Designing a nanobody against a plasmid stabilization system protein

The target is a plasmid stabilization system protein from Methanomicrobiaceae.

Target sequence, possibly a single domain: MAFRLSYSSSARHALKKIPREISLRLVSELKSLAEEKDPAFFLKNLHGFDNPPLYSLRIGRYRAVMSVLDDVMIIHVIEIGHRSSVYRRF

Starting nanobody, numbered sequentially along the chain: QVQLQESGGGLVQAGGSLRLSCAASGSTLSTNINGWYRQAPGKEREFVAGINWNDRLLYADSVKGRFTISRDNAKNTVYLQMNSLKPEDTAVYYCAVRRSPPGGYRRGHPGSWDYWGQGTQVTVSS

Computed backbone of the complex, before any changes:
Amino acid sequence: MAFRLSYSSSARHALKKIPREISLRLVSELKSLAEEKDPAFFLKNLHGFDNPPLYSLRIGRYRAVMSVLDDVMIIHVIEIGHRSSVYRRF
Amino acid sequence: QVQLQESGGGLVQAGGSLRLSCAASGSTLSTNINGWYRQAPGKEREFVAGINWNDRLLYADSVKGRFTISRDNAKNTVYLQMNSLKPEDTAVYYCAVRRSPPGGYRRGHPGSWDYWGQGTQVTVSS
């Protein structure tokens, strides 16, 4: 059963601002993950986030940070991969 | 360079068991996604079982309850215990390593996503 993709407003804004090559790859990879039986199996856990877990997908210097819940993947942030904006939000 | 070597294949009667091993060099298996795939003659290679860096397990529906994947980090080896074997399990079994997220890239190695072993034949007679 496929997962629904949901992008936060922050993530949608980032997709418009980051290099188009990167945004296209991110969207393509996220769509492919949403077709998996268990998308979280393929995703890296973010250290320090266990309840609920957060996951990341990196393309180039950028990463998408997300939750994987029942039937939805929620893309919370897309940012340069070593920045810590995630810790301010969660 | 990642090198993967499978062993443990062979001929077995239906209902029997085999244990496949995949020894890795050039990469630490515990930091990657490890899996077993199989390919029967005339068919596409298909996913069988996987284990990720957090020991999360994933099985194809056709093998769930009969096959068990495990990993020995000290030996850098992944195993596939195959019980209750059926003739339809006959295939060449491949060990594979997939780069961990994000994006499947490792730093310094863009585009290196999957590594495969040479395969080991499993034949299940009726």
């Amino acid at each position: 059963m496929a997962f629904r993709l949901s992008y936060s407003s922050s993530a949608r804004h980032a997709l418009k601002k980051i290099p188009r090559e990167i945004s296209l790859r991110l969207v393509s990879e996220l769509k492919s993950l949403a077709e998996e039986k268990d998308p979280a199996f393929f995703l890296k856990n973010l250290h320090g986030f266990d309840n609920p877990p957060l996951y990341s997908l990196r393309i180039g210097r950028y990463r998408a940070v997300m939750s994987v819940l029942d039937d939805v993947m929620i893309i919370h942030v897309i940012e340069i991969g070593h920045r810590s904006s995630v810790y301010r939000r969660f | 360079q990642v090198q993967l070597q499978e062993s443990g294949g062979g001929l077995v009667q239906a209902g029997g068991s085999l244990r496949l091993s995949c020894a890795a060099s050039g990469s630490t298996l515990s930091t990657n996604i490890n899996g077993w795939y199989r390919q029967a003659p005339g068919k596409e290679r298909e996913f069988v079982a996987g284990i990720n860096w957090n020991d999360r397990l994933l099985y194809a529906d056709s093998v769930k309850g009969r096959f068990t994947i495990s990993r020995d980090n000290a030996k850098n080896t992944v195993y596939l215990q195959m019980n209750s074997l059926k003739p339809e399990d006959t295939a060449v079994y491949y060990c594979a390593v997939r780069r961990s997220p994000p994006g499947g890239y490792r730093r310094g190695h863009p585009g290196s996503w999957d590594y495969w072993g040479q395969g080991t034949q499993v034949t299940v007679s009726s």

Every structure here is computed, and every outcome is a prediction drawn from a modeled interface, with nothing measured.

1. Q: How does the starting nanobody respond to N54→D/R106→N, in its binding loops CDR2 and CDR3? A: The variant scores about level with the start, which remains the working design. Binder N54 hydrogen-bonds to target N45, whereas D54 finds no lasting partner, and the pose shifts. Position 106 has no stable contact as either residue. That hydrogen bond appears dispensable, unless the shift makes up for it.

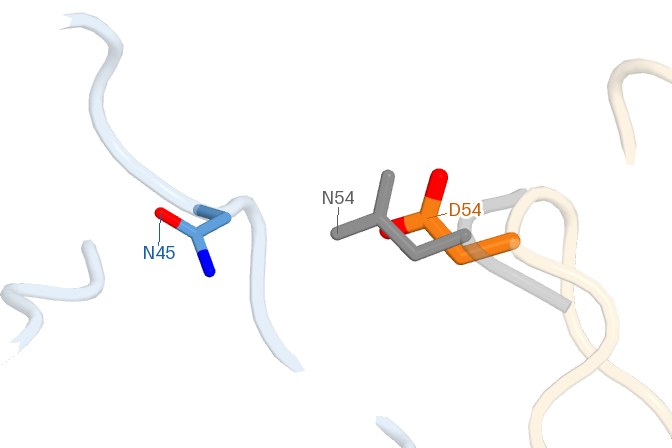
N54→D beside target N45, with the old side chain gray, the new one orange and the target blue. These views use one predicted model apiece and draw its polar contacts as dashes; the description keeps to bonds found in a majority of the models.

2. Q: What happens with N54→D/R98→L/P102→V, the last two in CDR3? A: This scores above the start and becomes the working design. Binder L98 packs against target F42, which the arginine only grazed, and V102 reaches target I59, where the proline had no regular partner. D54 hydrogen-bonds to the backbone of target N45. Elsewhere, binder R107 gains a salt bridge to target E29 and packing against L33, while the backbone of binder G108 bonds to target E36. Matching nonpolar side chains to nonpolar surface may help seat CDR3, though no single swap can take the credit.

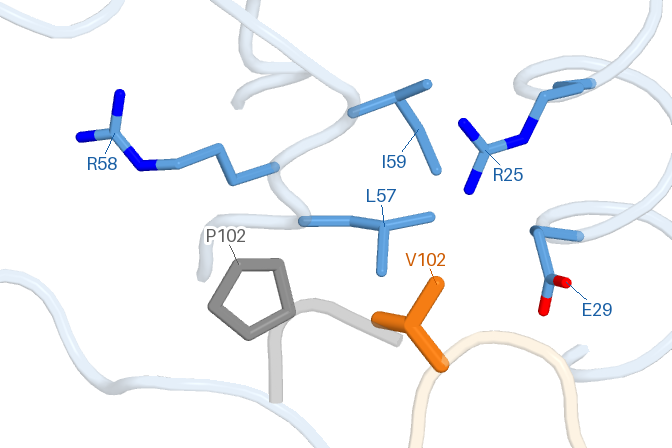
P102→V among target R25, E29, L57, R58 and I59, with the old binder laid onto the new pose.

3. Q: Where does N52→V/V102→D, in CDR2 and CDR3, land? A: Far below the working design. Binder N52 normally lies against target F41 and hydrogen-bonds to its backbone, while V102 rests on target I59. The variant cannot be placed reliably, so its contacts are unknown. Valine's side chain cannot form that bond, and aspartate would bring charge to a nonpolar contact; either could be responsible.

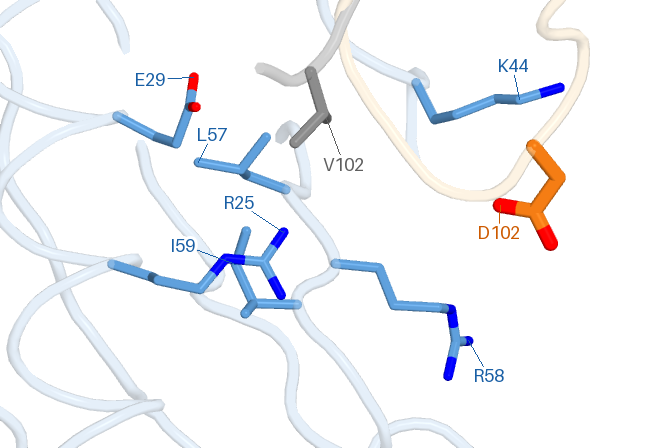
V102→D near target R25, E29, K44, L57, R58 and I59, with the variant laid onto the earlier design's pose.

4. Q: How does L57→I/R107→N, also in CDR2 and CDR3, compare? A: It scores below the working design and is dropped. Binder position 57 only brushes target F41 either way. R107 forms a salt bridge with target E29 and lies against L33 and F42, but the shorter, neutral asparagine keeps only its backbone bond to target E36. Binder G108 also loses its bond to E36. Arginine's missing reach and charge are the likelier cause.

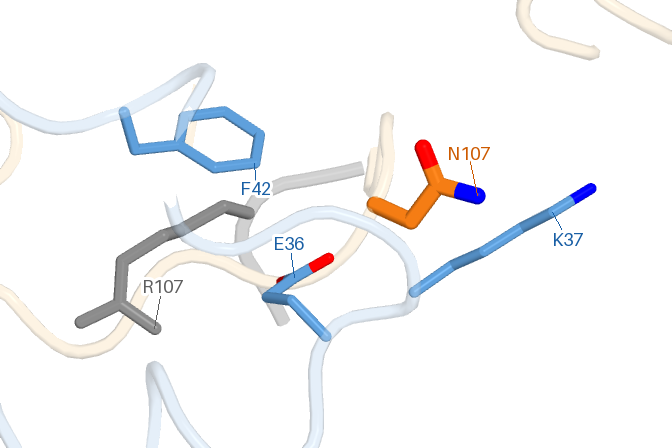
R107→N with target E36, K37 and F42, the old binder laid onto the new pose.

5. Q: What comes of two CDR2 swaps, N52→D/L58→I? A: The pair scores far below the working design. Both original residues press against target F41, and no trustworthy pose emerges once they change. Aspartate resembles asparagine in shape but lacks its hydrogen-bond donor, which may be what the target backbone needs. Isoleucine's different branching could also contribute.

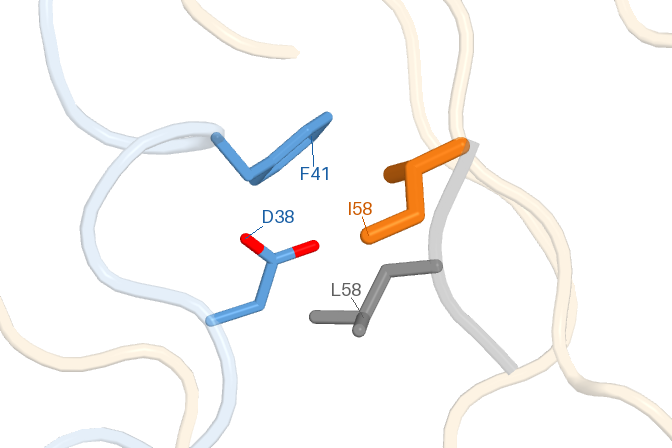
L58→I next to target D38 and F41.

6. Q: And N52→K/L98→V, in CDR2 and CDR3? A: This too falls far below the working design. With no dependable pose, only the old contacts offer clues. Lysine is long and charged, probably a poor substitute for asparagine's close fit at target F41, and valine may be too short to meet target F42 as leucine does.

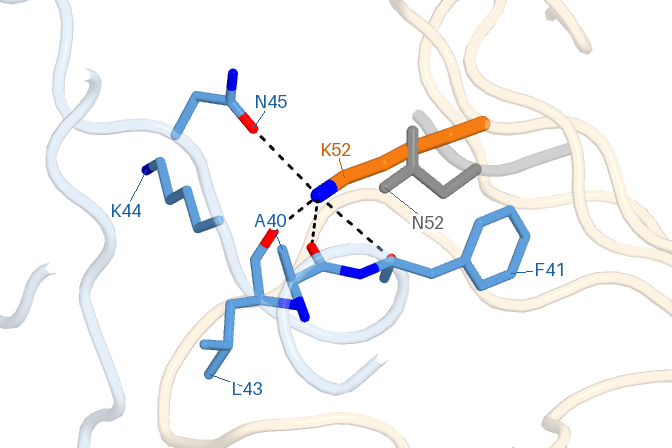
N52→K with target A40, F41, L43, K44 and N45.

7. Q: What does D54→N/L57→Q do in CDR2? A: It scores about even with the working design, which stays as it is. Binder D54 bonds to the backbone of target N45, and the restored asparagine also hydrogen-bonds to that residue. Glutamine at binder position 57 skims target F41 just as leucine does. A negative charge at 54 therefore seems unnecessary.

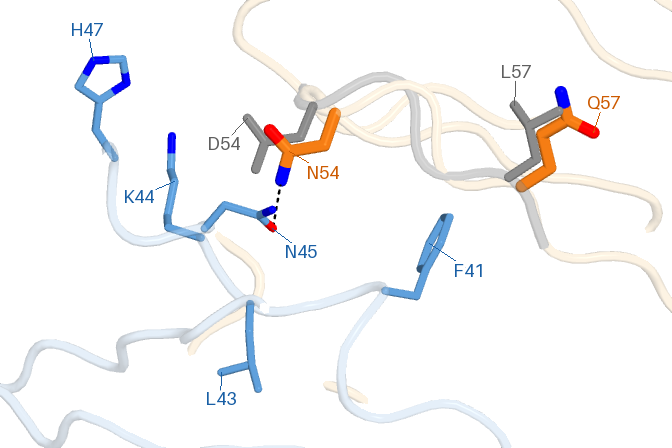
D54→N/L57→Q alongside target F41, L43, K44, N45 and H47.

8. Q: How do two larger CDR3 residues, V102→F/G103→R, fare? A: They score neither clearly above nor below the working design and are not kept. Phenylalanine sits against target I59 as valine does. The backbone of binder G103 hydrogen-bonds to target E29, whereas arginine makes only glancing contact there. Placing opposite charges near each other does not guarantee a salt bridge.

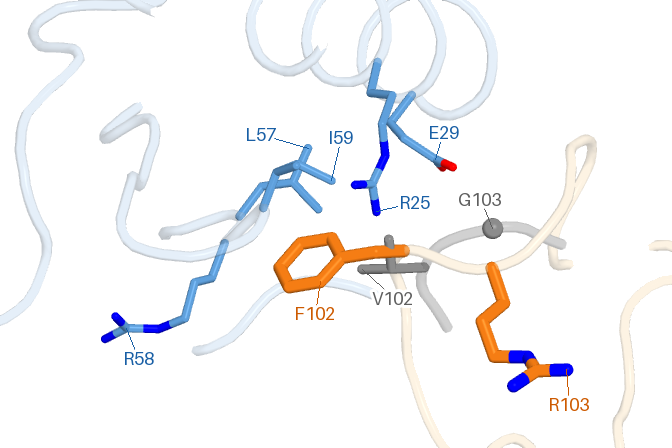
V102→F/G103→R near target R25, E29, L57, R58 and I59.

9. Q: What follows from T28→I/G104→L, in CDR1 and CDR3? A: The result scores above the working design and replaces it. Binder position 28 has no settled contact before or after. G104 hardly meets target S32, but L104 hydrogen-bonds to it through its own backbone. In CDR2, W53 gains packing with target F42, D54 packs against target N45, and R56 bonds to target Y55, although binder G108 loses its bond to target E36. These scattered changes suggest that the binder settles differently, with neither swap's share isolated.

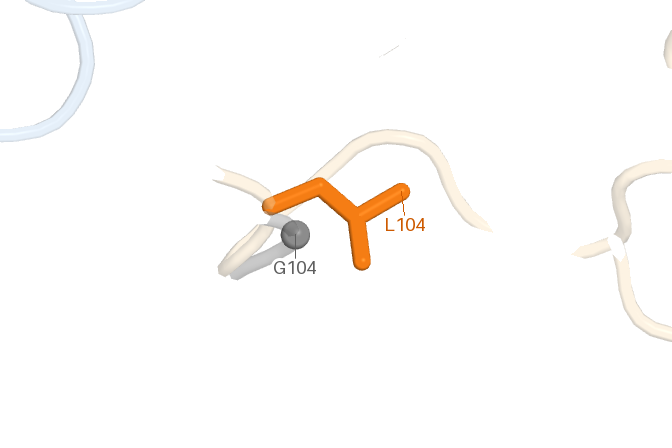
G104→L, with no target residue close enough to draw.

10. Q: Where does N52→L/L104→Q, in CDR2 and CDR3, score? A: Far below the working design. No reliable pose shows what becomes of the bonds to target F41 and S32. Glutamine could in principle keep the backbone bond at 104, whereas leucine has no polar group to replace N52's amide. Every variant lacking N52 has ended this way, which implicates that position, although each carries a second swap.

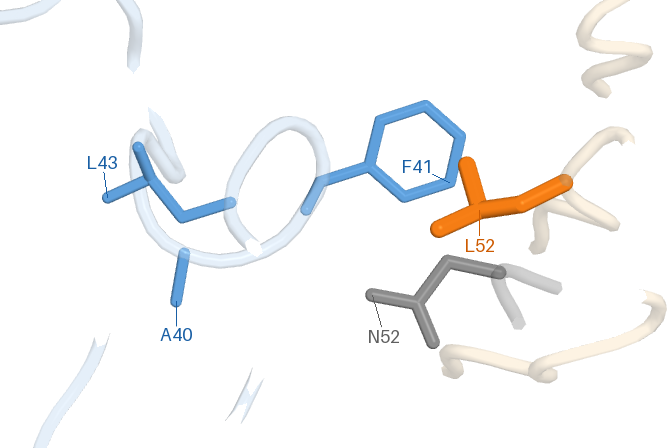
N52→L beside target A40, F41 and L43.

11. Q: What about N32→D in CDR1 together with V102→F/R106→N in CDR3? A: The trio scores far below the working design. Binder position 32 has no persistent contact in either form, and 106 stays at the fringe. F102 packs against target I59, where valine now makes only light contact, and binder Y105 gains a hydrogen bond to target S28. However, the binder loses R56's bond to target Y55, Y59's backbone bond to target K37, and P101's packing against target F42. Since the CDR3 swaps appear tolerated in steps 1 and 8, an indirect effect of D32 is plausible, as is an effect of the combination.

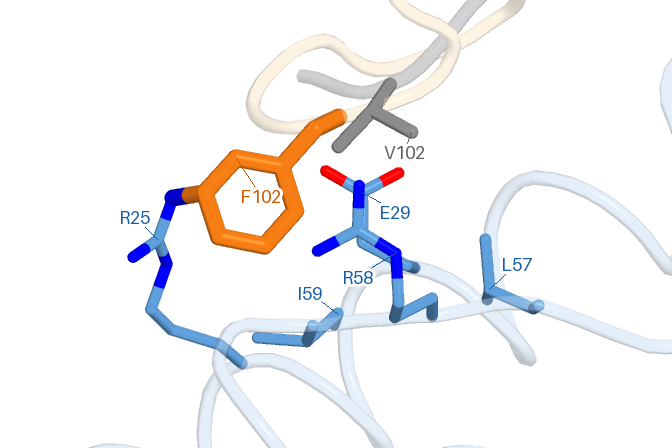
V102→F among target R25, E29, L57, R58 and I59.

12. Q: How does exchanging arginines in CDR2 and CDR3, R56→V/R107→Y, turn out? A: It lands far below the working design. Valine gives up R56's salt bridge to target D38, its bond to Y55 and its packing against A40 and F41. Tyrosine preserves much of R107's packing but trades the salt bridge with target E29 for a hydrogen bond. Binder D54, Y59 and L104 also lose contacts, while G108 regains its bond to target E36. Removing positive charge opposite two acidic sites probably accounts for much of the drop.

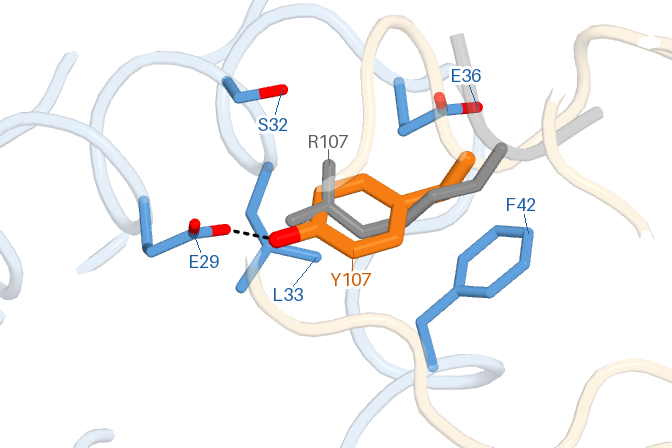
R107→Y with target E29, S32, L33, E36 and F42.

13. Q: What is the effect of L98→I/G108→Y within CDR3? A: The variant scores below the working design and is set aside. Tyrosine packs against target E36 and F42, which glycine scarcely reaches, but isoleucine loses leucine's contact with F42. Hydrogen bonds from binder R56, L104 and R107 to target Y55, S32 and E36, respectively, also disappear. The bulky ring or the altered branching may disturb how the loops sit.

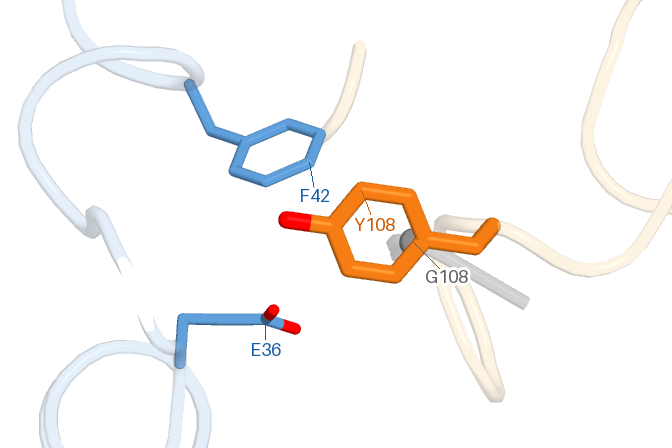
G108→Y next to target E36 and F42.

14. Q: And another CDR3 pair, R106→N/G108→L? A: This scores above the working design, and both swaps carry forward. Binder L108 lies against target F42, while N106 gives up only a faint contact with target E36. R107 adds packing against target S32. In exchange, binder I33 and L98 come away from F42, and L104 loses its bond to S32. Leucine covering the aromatic ring is a reasonable explanation, but the mixed gains and losses do not settle it.

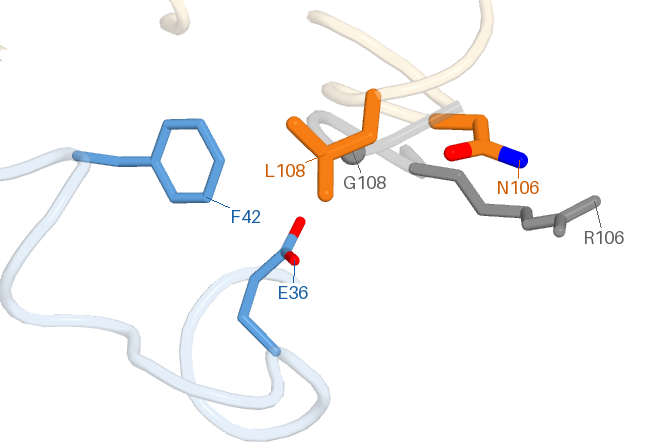
R106→N/G108→L beside target E36 and F42.

15. Q: How does G50→N/R56→K in CDR2 perform? A: It scores far below the working design. Binder N50 packs against target F41, which glycine only grazes; I33 regains target F42, and R107 regains a backbone bond to target E36. Lysine keeps R56's packing against target A40 and F41 but loses the salt bridge to D38 and the bond to Y55. Arginine's broad, forked tip may serve both partners in a way lysine cannot, though crowding at 50 could also matter.

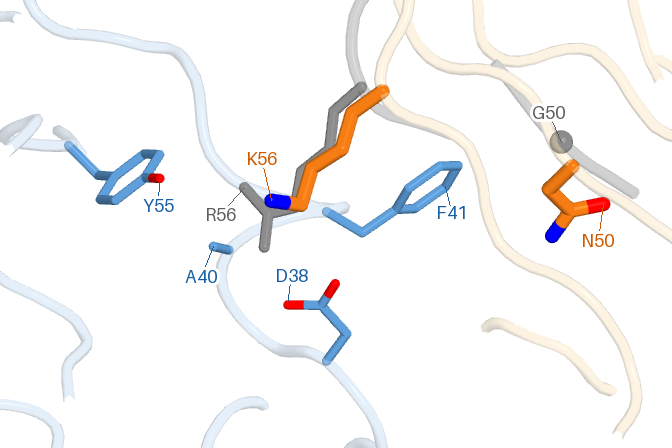
G50→N/R56→K with target D38, A40, F41 and Y55.

16. Q: What does G50→M/D54→N bring to the same loop? A: A variant that scores below the working design. Methionine packs against target F41 and F42, N54 still engages target N45, and binder L58 gains contact with target D38. Yet binder Y59, R107 and L108 lose interactions with target K37, S32 and F42, respectively. Because D54→N appears harmless in step 7, added bulk at 50 is the likelier cause.

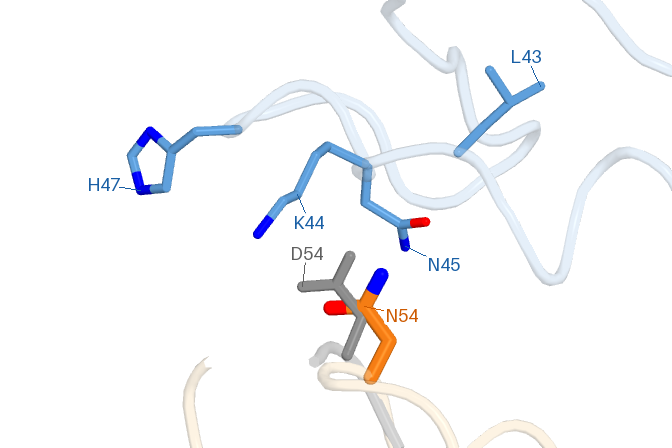
D54→N near target L43, K44, N45 and H47.

17. Q: Where does Y105→P/S112→N in CDR3 leave the nanobody? A: Roughly level with the working design, so neither swap is adopted. Neither position holds a lasting target contact before or after, which fits the lack of change.

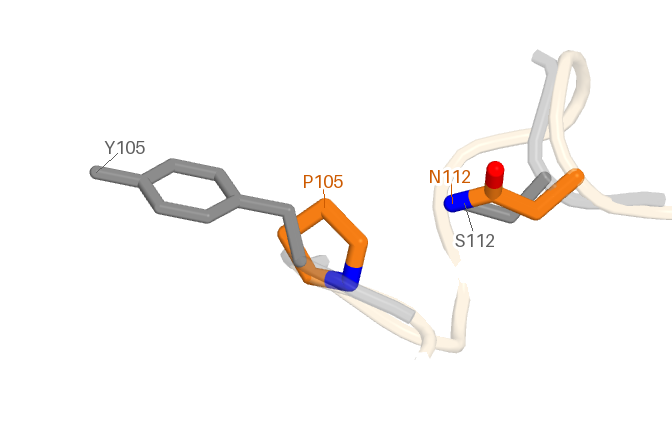
Y105→P/S112→N, with no target residue near enough to show.

The best design overall comes from step 14 and scores far above the start, with a confidently predicted interface. It carries T28→I/N54→D/R98→L/P102→V/G104→L/R106→N/G108→L.

Final sequence: QVQLQESGGGLVQAGGSLRLSCAASGSILSTNINGWYRQAPGKEREFVAGINWDDRLLYADSVKGRFTISRDNAKNTVYLQMNSLKPEDTAVYYCAVLRSPVGLYNRLHPGSWDYWGQGTQVTVSS

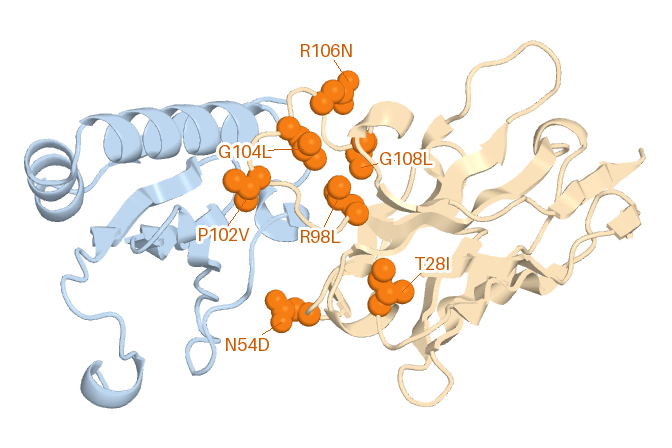
The whole final complex, with the target pale blue, the binder pale orange and side chains that differ from the start as orange spheres.

The predictions favor a binder that covers the target's aromatic pair, F41 and F42, and surrounds it with polar anchors. Binder I33, N52, R56 and L58 meet F41, while W53, P101, R107 and L108 meet F42. Asparagine is favored at 52, apparently for its bond to the target backbone. Arginine is favored at 56, facing target D38 and Y55, and at 107, facing target E29, S32 and E36. Binder D61 and the backbone of Y59 hold target K37.

Some binder positions allow more choice: 54 appears to accept aspartate or asparagine, and 57, 105 and 112 seem tolerant. Medium-sized nonpolar residues at 28, 98, 102, 104 and 108 accompany the gains in predicted binding, though none is tested alone and not all touch the target in the end.

The predictions argue against replacing N52 or either anchoring arginine, even with lysine at 56. More tentatively, they disfavor enlarging G50 or placing an acid at binder position 32. New packing tends not to pay when it costs the established salt bridges and hydrogen bonds of these anchors.